# Fitting a nanobody to a DWNN domain

How can a binder cover greasy side chains while also satisfying the charged groups and exposed backbone beside them? That is the problem posed by this site on a DWNN domain-containing protein from Percomorphaceae. All structures and binding outcomes here are computed, not measured.

The target sequence: MAHIHYKFASKRSPDTVIFDGPHITLQELKRLIMEREKLRSGDCDLQITNSQTKEEFTDGEGLIAKGSSVIVRRIPVVGARSSSNSKIRNMYVFSRSSHM

The starting nanobody (VHH): QVQLQESGGGLVQAGGSLRLSCAASERLNSRWIQGWFRQGPGKEREFAAAILLSDDSTYYADSVKGRFTISRDNDKNTVYLQMNSLKPDDTAVYYCAATKYTKAIIVTSSKTSDYWGQGTQVTVSS

Predicted starting complex, target first:
């Protein structure tokens, strides 16, 4: 069995995920953590960073190698659950589109 | 429906050793993970050690690595926790836990465990 360690930045104790094969996808790791913490993907997302290289994993299909240690933080989902911030979000999204 | 019974807790001096046992009410097959969690005074329950019944792979919390050893006796449906070089910070109620393993699982999470023993007190005096 292969493993990784993850730790919420807000918590003291790391956790261990076990899996088959040499990697786990970012998407699958997020799914496991969200399910365990009873977090809904519509309410938040997770930022996952390699604790040693400081690399942030951003590609859901990207692979996280066995033996990795990562730091996890909850982050807001842009546009989801936005009740009062829809206008502001649209303005910021519009600004980002000008760079594409 | 699995029942778990811990034994072997007690009072021990710092630097000493103690062995905990966890007997299962029925034979657990290779799809099971057994482990130990502990809860110290005023603290949250935390992972200590686990063993995968599929291949005997073991996992330890950093705080106990090198001092605690988890093992099992297949014939007795029993898992052991050998605790050496005990410190006062090891004082806790120790809980045996078991869960069925599927593909990927968070082995260190108490929320993952399906079955729990009643707990056994370990007290380490200075």
């Amino acid at each position: 069995m292969a493993h990784i360690h993850y730790k919420f930045a807000s918590k003291r104790s790391p956790d261990t995920v076990i899996f088959d094969g040499p990697h786990i996808t970012l998407q699958e790791l997020k799914r496991l953590i969200m399910e365990r913490e009873k977090l809904r993907s519509g309410d938040c997302d997770l930022q996952i960073t390699n604790s040693q290289t400081k690399e942030e994993f951003t590609d859901g299909e990207g692979l996280i190698a066995k033996g990795s240690s990562v730091i996890v933080r909850r982050i807001p989902v842009v546009g989801a659950r936005s009740s009062s911030n829809s206008k502001i979000r649209n303005m910021y999204v519009f600004s980002r589109s000008s760079h594409m | 429906q699995v029942q778990l019974q811990e034994s072997g807790g007690g009072l021990v001096q710092a630097g000493g050793s103690l062995r905990l046992s966890c007997a299962a009410s029925e034979r657990l097959n290779s799809r099971w993970i057994q482990g130990w969690f502990r809860q110290g005074p005023g603290k949250e329950r935390e992972f200590a050690a686990a063993i995968l019944l599929s291949d005997d792979s073991t996992y330890y919390a950093d705080s106990v690595k090198g001092r605690f050893t988890i093992s099992r006796d297949n014939d007795k449906n029993t898992v052991y926790l050998q605790m050496n070089s005990l410190k006062p910070d090891d004082t806790a109620v120790y809980y045996c836990a078991a869960t069925k393993y599927t593909k990927a699982i968070i082995v260190t999470s108490s929320k993952t465990s399906d079955y729990w023993g009643q707990g056994t007190q370990v007290t380490v005096s200075s």

Numbering runs sequentially along each chain, without an antibody scheme. In the starting model, the binder's CDR3 loop lies along the target strand bearing T16 and I18 and reaches the helix bearing L32 and R36, while CDR2 touches target M1, H3 and I18. Every mutation is in the binder, and each mutant is built from and compared with the incumbent, the best design so far.

## 1. I106->Y

Is the nanobody a worse binder after I106->Y in CDR3? Yes, it is predicted to bind far worse.

Binder I106 nestles among target Y6, D15, L32 and R36, between strands and helix. With tyrosine, no reliable complex emerges. A long, rigid ring probably cannot fit the space that isoleucine fills.

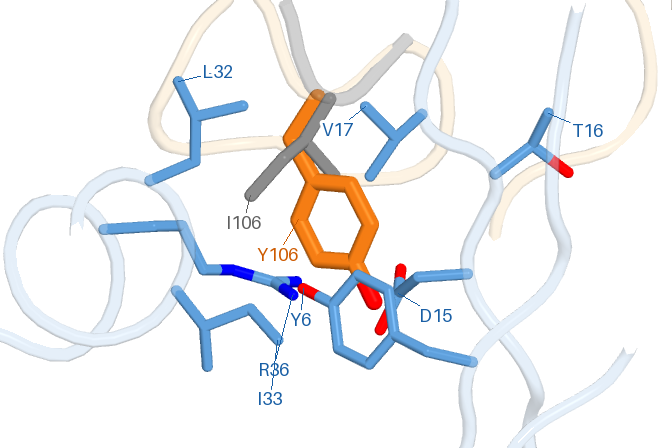
I106->Y is overlaid on the earlier pose, with the old side chain gray, the new one orange and target residues, including Y6, D15, L32 and R36, blue. Each close-up shows one of several predicted models, with close polar atoms joined by dashes; the discussion ignores those that don't recur across predictions.

## 2. Y101->D and S109->D

Which binds more strongly, the incumbent or a mutant with Y101->D and S109->D in CDR3? The incumbent, by a large predicted margin.

Binder Y101 rests on target M1 and I18, while S109 hydrogen-bonds to target R36. The mutant finds no dependable pose. Aspartate could suit the arginine but is costly to bury against nonpolar residues, so suspicion falls on position 101.

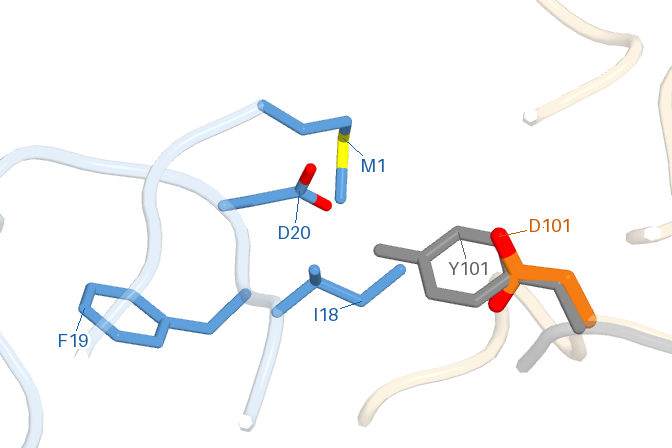
Y101->D is overlaid on the earlier pose near target M1, I18, F19 and D20.

## 3. Y101->D and K111->I

True or false: Y101->D with K111->I would cost the nanobody binding. True, and the predicted loss is large.

Again the placement is uncertain. Binder K111, in CDR3, only grazes target R36, so it has little contact to lose. The recurrence of D101 strengthens the case against charge beside target M1 and I18, without isolating it.

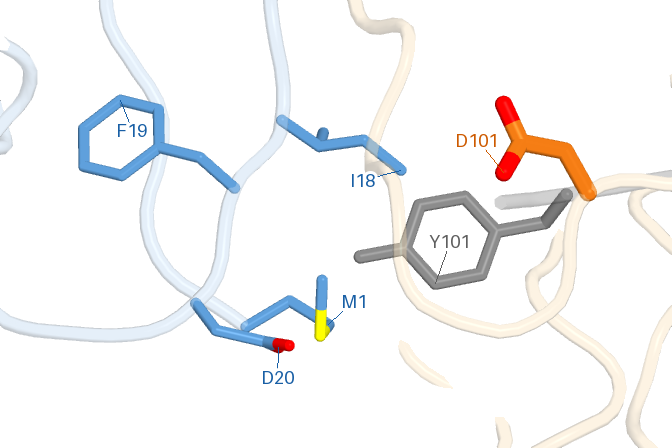
Y101->D is superimposed on the earlier pose beside target M1, I18, F19 and D20.

## 4. Y101->M and T108->Y

How do Y101->M and T108->Y affect the thermodynamic favourability of binding? It falls steeply in the prediction.

No convincing complex forms. Methionine keeps position 101 nonpolar, but binder T108, in CDR3, hydrogen-bonds to target D15 and the backbone of T16. Tyrosine carries its hydroxyl much farther out and may crowd the strand, though either mutation could be responsible.

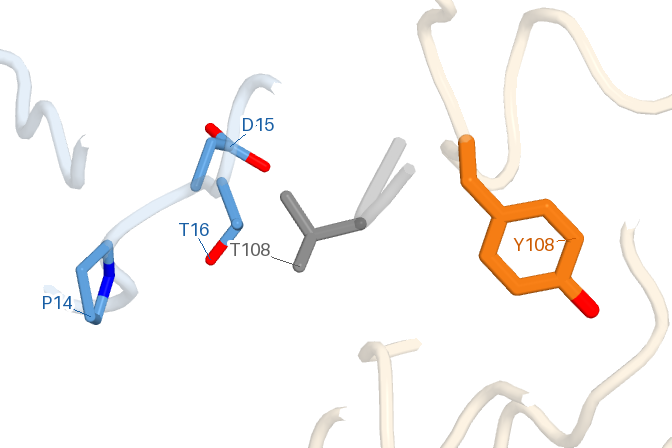
T108->Y is overlaid on the earlier pose by target P14, D15 and T16.

## 5. Y59->F

If the binder carried Y59->F in CDR2, would it bind more strongly? No, predicted binding stays about the same.

The ring keeps target I18 and trades H3 for T16, suggesting that its hydroxyl is dispensable. Elsewhere, binder K103 gains a backbone hydrogen bond with target D20, binder T108 stops packing on T16, and binder K111 settles against the like-charged target K38. The incumbent keeps Y59.

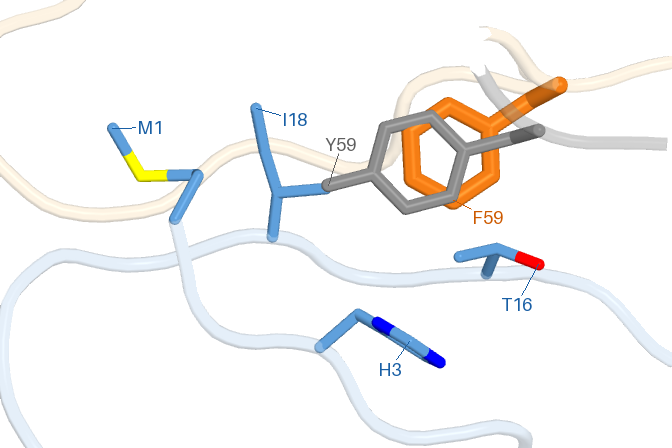
Y59->F is shown with target M1, H3, T16 and I18.

## 6. I105->P

Does I105->P in CDR3 reduce affinity? Yes, predicted affinity drops sharply.

Binder I105 lies against target I18 and hydrogen-bonds with it, backbone to backbone. Proline lacks an amide hydrogen and restricts the chain's shape. Either property could disrupt this strand pairing, which would explain why the mutant has no trustworthy pose.

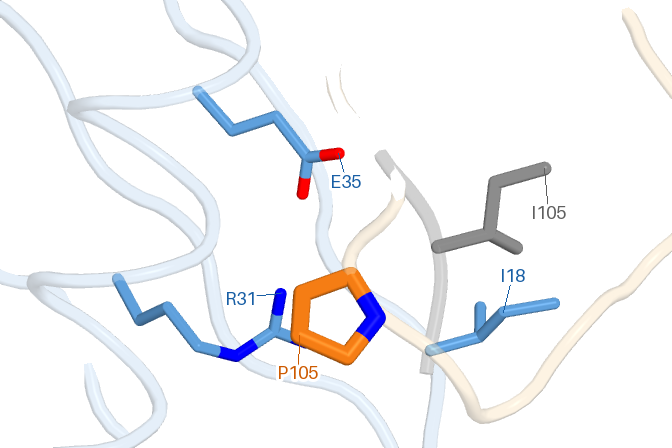
I105->P is overlaid on the earlier pose near target I18, R31 and E35.

## 7. A104->P

Is the nanobody a worse binder after A104->P in CDR3? No, it is predicted to bind better.

Alanine touches target F19, whereas proline reaches both F19 and I24. Position 104 has no backbone bond to the target to lose, so the ring plausibly adds nonpolar contact and stiffens the loop at little cost.

Binder R31, in CDR1, also gains a salt bridge with target D20. Binder T108 gives up target T16 and hydrogen-bonds to R36, while binder Y59 leaves H3. This mutant becomes the incumbent.

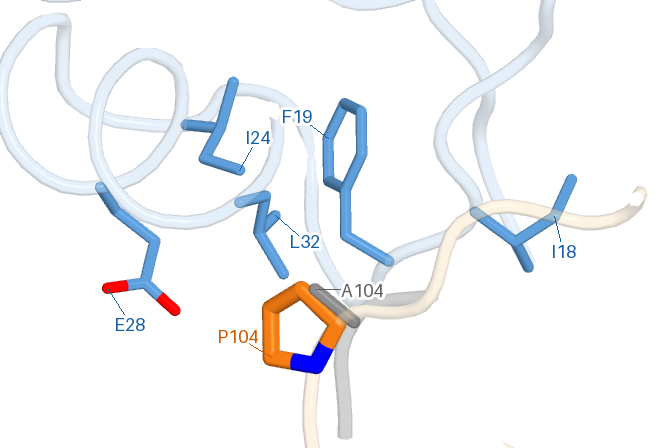
A104->P is shown among target I18, F19, I24, E28 and L32.

## 8. L52->H and I106->T

Rank L52->H with I106->T against the incumbent: which binds more strongly? The incumbent is predicted to be far stronger.

Binder L52, in CDR2, covers target M1 and I18, and I106 occupies the hollow by Y6 and L32. Both replacements put polar groups against greasy surfaces, and either might account for the lack of a credible complex.

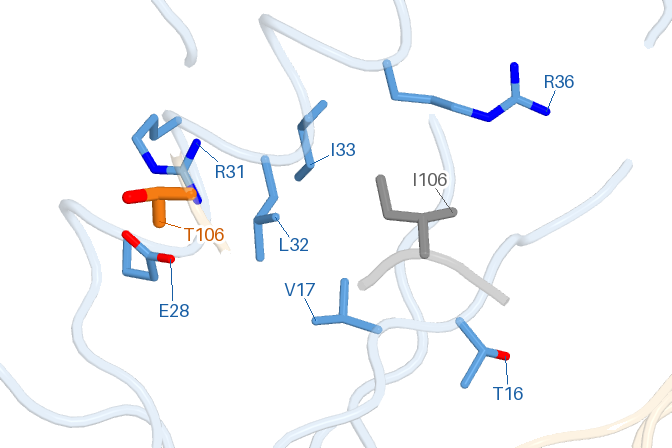
I106->T is overlaid on the earlier pose near target V17, L32, I33 and R36.

## 9. I106->V and K111->D

True or false: I106->V with K111->D would cost some binding. True, the model predicts a loss.

Valine retains target Y6, D15 and R36 but no longer reaches L32. Binder K111 only brushes target K38, and aspartate finds no lasting partner. Binder I33 and I105 gain contact with target I18, yet the mutant still loses. An underfilled hollow at 106 is a plausible cause, though D111 may contribute.

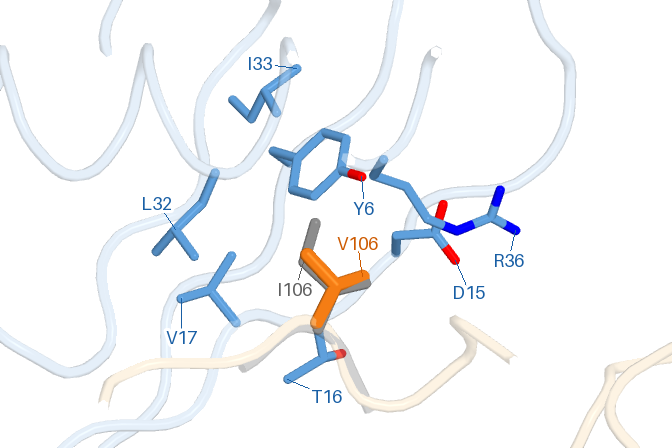
I106->V is shown among target Y6, D15, L32 and R36.

## 10. R31->E and I33->F

How do R31->E and I33->F in CDR1 affect the favourability of binding? It is computed to go down.

Glutamate cannot replace binder R31's salt bridge, since it shares the charge of target D20. Binder I33 only skims target M1, and neither new side chain holds a contact. The lost ion pair is the likelier explanation.

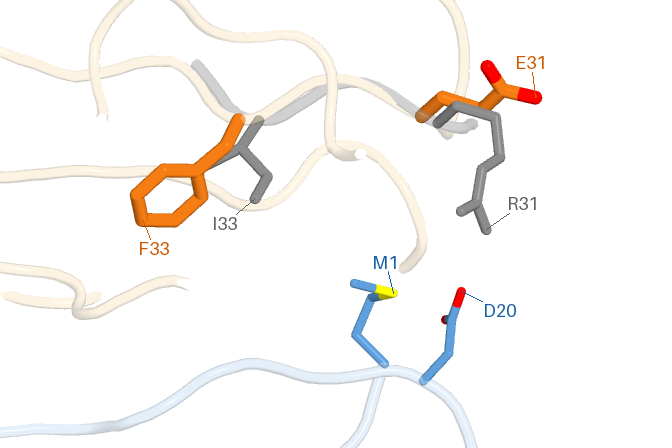
R31->E and I33->F are shown with target M1 and D20.

## 11. Y101->L and S109->D

If the binder carried Y101->L and S109->D, would it bind more strongly? Yes, it is predicted to.

In the incumbent, Y101 touches target M1, F19 and D20 and hydrogen-bonds to the D20 backbone. Leucine exchanges this for nonpolar packing on M1 and I18. Binder S109 hardly meets target R36, whereas D109 lies against it, and binder T108 adds a backbone hydrogen bond to that arginine.

Opposite charges may help D109, although no salt bridge is modelled. The mutations share the credit, and both enter the incumbent. The result also supports blaming D101 in mutant 2.

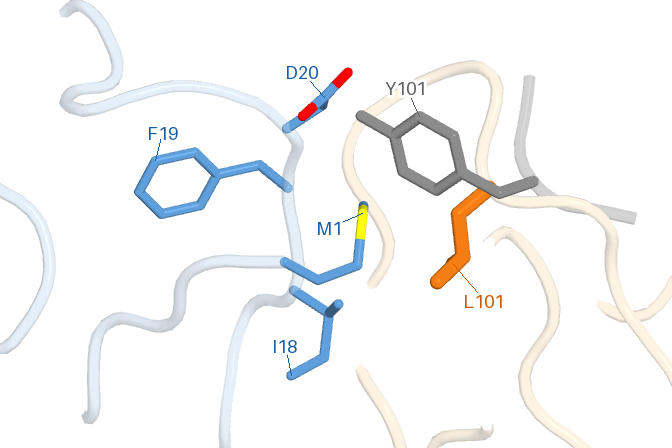
Y101->L is shown with target M1, I18, F19 and D20.

## 12. L52->I and I105->Y

Do L52->I and I105->Y reduce affinity? Yes, predicted affinity decreases greatly.

Position 52 keeps target M1 and adds I18. Y105 preserves the backbone bond with I18, and binder T108 gains one to target D15. These contacts do not explain the loss.

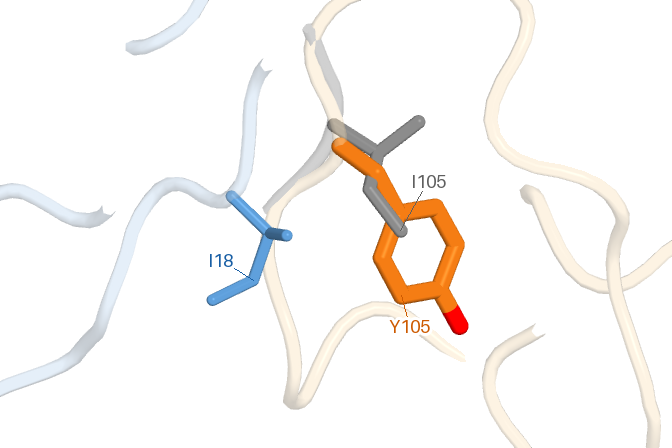
I105->Y is shown beside target I18.

## 13. R31->G and L101->F

Is the nanobody a worse binder after R31->G and L101->F? Yes, far worse in the prediction.

Phenylalanine adds target F19 to leucine's contacts with M1 and I18, and binder L52 gains I18. Glycine, however, abolishes the salt bridge to target D20 and may loosen CDR1. As in mutant 10, losing binder R31 accompanies a decline, though neither mutant tests it alone.

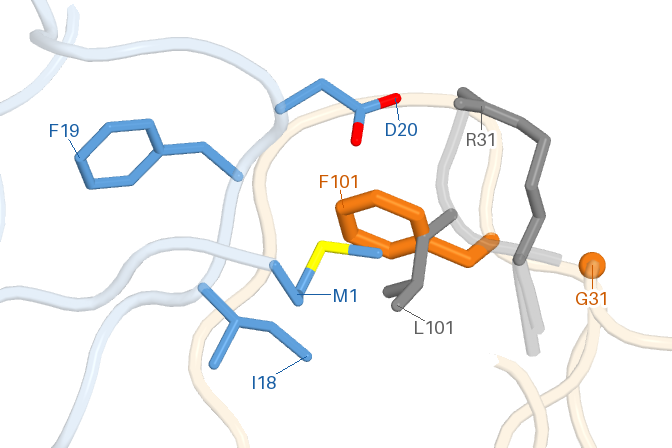
L101->F and R31->G are shown with target M1, I18, F19 and D20.

## 14. P104->Y and I105->T

Which binds more strongly, the incumbent or a mutant with P104->Y and I105->T? The prediction favours the incumbent.

Tyrosine extends beyond target F19 and I24 to V17, E28 and L32, while T105 keeps the backbone bond with I18. Binder L52 gains I18 and T108 gains a backbone bond to target D15, but binder I106 loses target Y6. Perhaps the large ring displaces the loop, or proline's rigidity is missed.

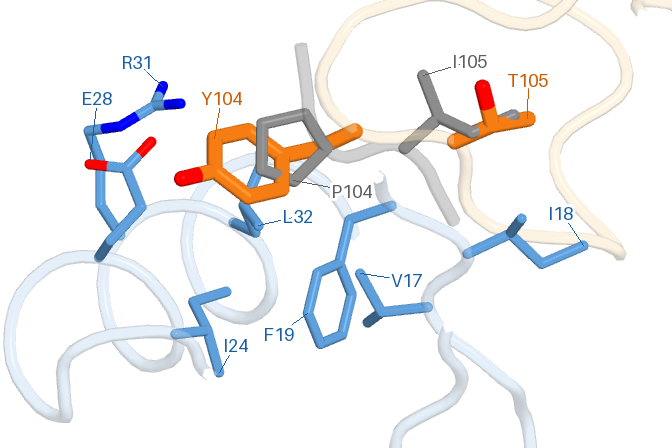
P104->Y and I105->T are shown near target I18, F19, I24, E28 and L32.

## 15. L101->T and P104->N

True or false: L101->T with P104->N would cost binding. True, a large loss is predicted.

Binder L101 covers target M1 and I18, and P104 covers F19 and I24. The mutant has no well-defined pose, plausibly because polar side chains shed their water at these nonpolar patches without finding replacement partners.

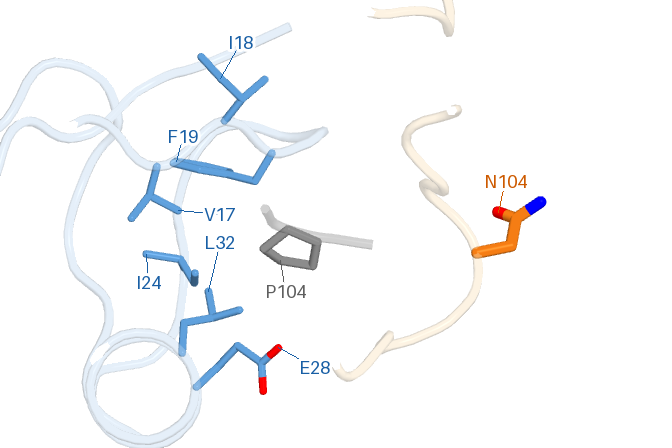
P104->N is overlaid on the earlier pose near target F19, I24 and L32.

## 16. V107->T and K111->L

How do V107->T and K111->L in CDR3 affect the favourability of binding? It is predicted to plunge.

Binder V107 pairs with the backbone of target T16 and contacts T16 and I18, while K111 just brushes target E35 and R36. The mutant cannot be placed reliably. Threonine resembles valine in shape, so its hydroxyl may be unwelcome here, but L111 cannot be excused.

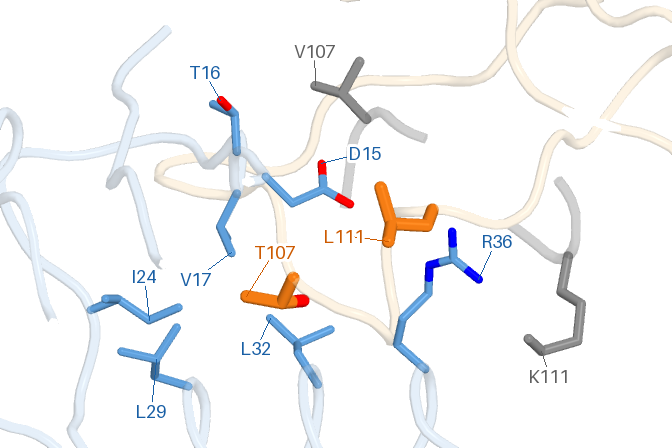
V107->T and K111->L are overlaid on the earlier pose near target D15, T16, V17 and R36.

## 17. S54->I

If the binder carried S54->I in CDR2, would it bind more strongly? No, it is predicted to weaken greatly.

Serine scarcely reaches target M1, whereas isoleucine packs against it, and binder L52 gains target I18. These gains leave the loss unexplained. One possibility is that a branched side chain strains CDR2.

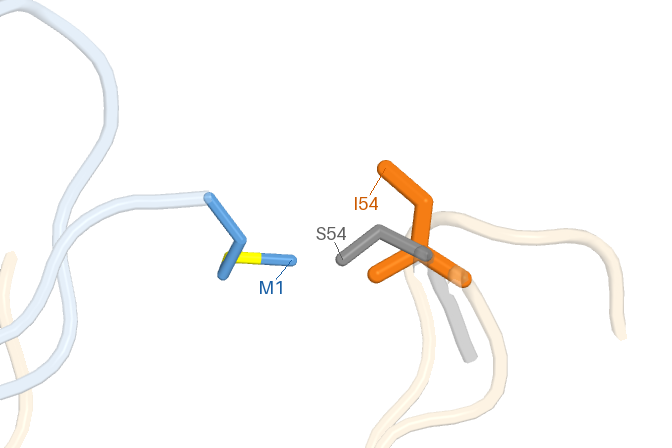
S54->I is shown beside target M1.

## 18. L53->G and T108->S

Do L53->G in CDR2 and T108->S reduce affinity? No, predicted affinity increases.

Position 53 makes no persistent target contact before or after. S108 keeps the hydrogen bonds to target D15 and R36, though it loses threonine's packing on D15 and the backbone bond to R36. Binder I33 now rests on target M1 and I18, and L52 gains I18 as V107 loses it.

Smaller residues may let the loops settle more comfortably, but their contributions cannot be separated. Both join the incumbent.

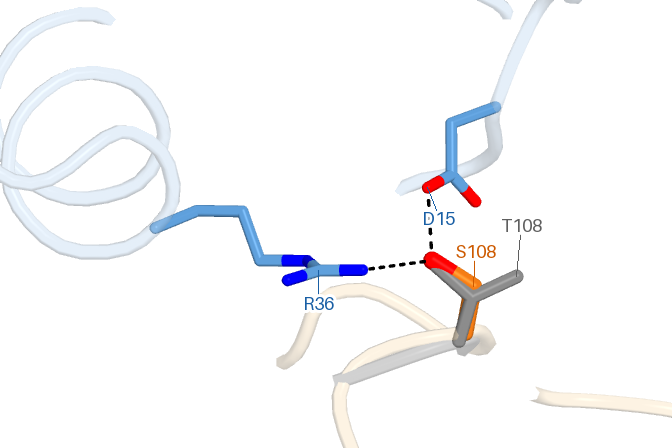
T108->S is shown with target D15 and R36.

## 19. L52->F and K111->M

Is the nanobody a worse binder after L52->F and K111->M? Yes, it is expected to bind far worse.

Methionine removes a positive charge near target K38, which should ease repulsion, yet no reliable complex emerges. Phenylalanine may be too bulky for leucine's place against target M1 and I18, although the cause is not isolated.

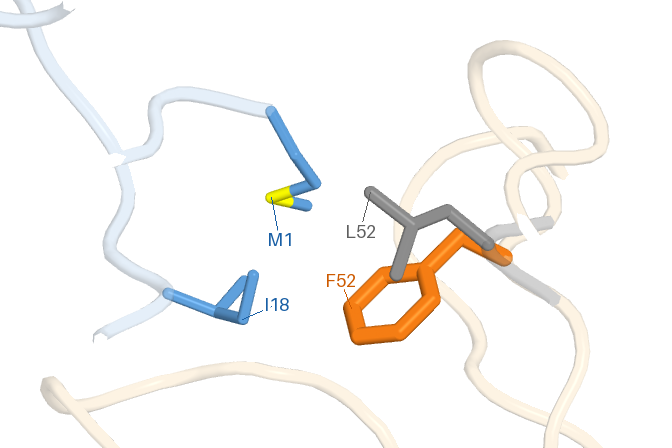
L52->F is overlaid on the earlier pose beside target M1 and I18.

## What this target wants

The best design is mutant 18, which carries L53->G, Y101->L, A104->P, T108->S and S109->D. It is predicted to bind far better than the starting nanobody, with a confidently modelled interface.

Its sequence: QVQLQESGGGLVQAGGSLRLSCAASERLNSRWIQGWFRQGPGKEREFAAAILGSDDSTYYADSVKGRFTISRDNDKNTVYLQMNSLKPDDTAVYYCAATKLTKPIIVSDSKTSDYWGQGTQVTVSS

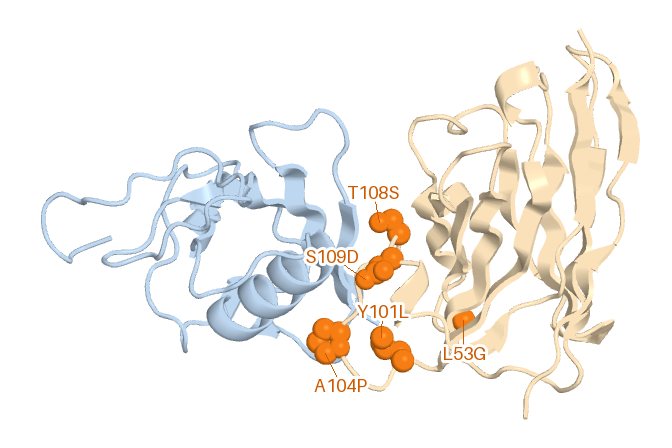
The final complex shows the target in pale blue, the binder in pale orange and side chains that differ from the start as orange spheres.

The predictions favour a CDR3 that pairs with the target's strand, through the backbones of binder I105 and V107 with target I18 and T16. Around this pairing they favour closely fitted nonpolar side chains: isoleucine at 106 among target Y6, D15, L32 and R36, proline at 104 on F19 and I24, and leucine at 101 on M1, I18 and F19. Binder I33, L52 and Y59 also cover target I18.

At the polar margins, they favour arginine at binder 31 for target D20, a small hydroxyl side chain at 108 for D15 and R36, and aspartate at 109 beside R36. Framework D62 adds a hydrogen bond to target S13.

They disfavour tyrosine at 106, proline at 105 and isoleucine at 54, each tested alone. Paired mutations argue less directly against polar residues at 52, 101, 104, 106 and 107, and against replacing R31 or K111. Added contact is no guarantee of better predicted binding: fit appears to matter more than size.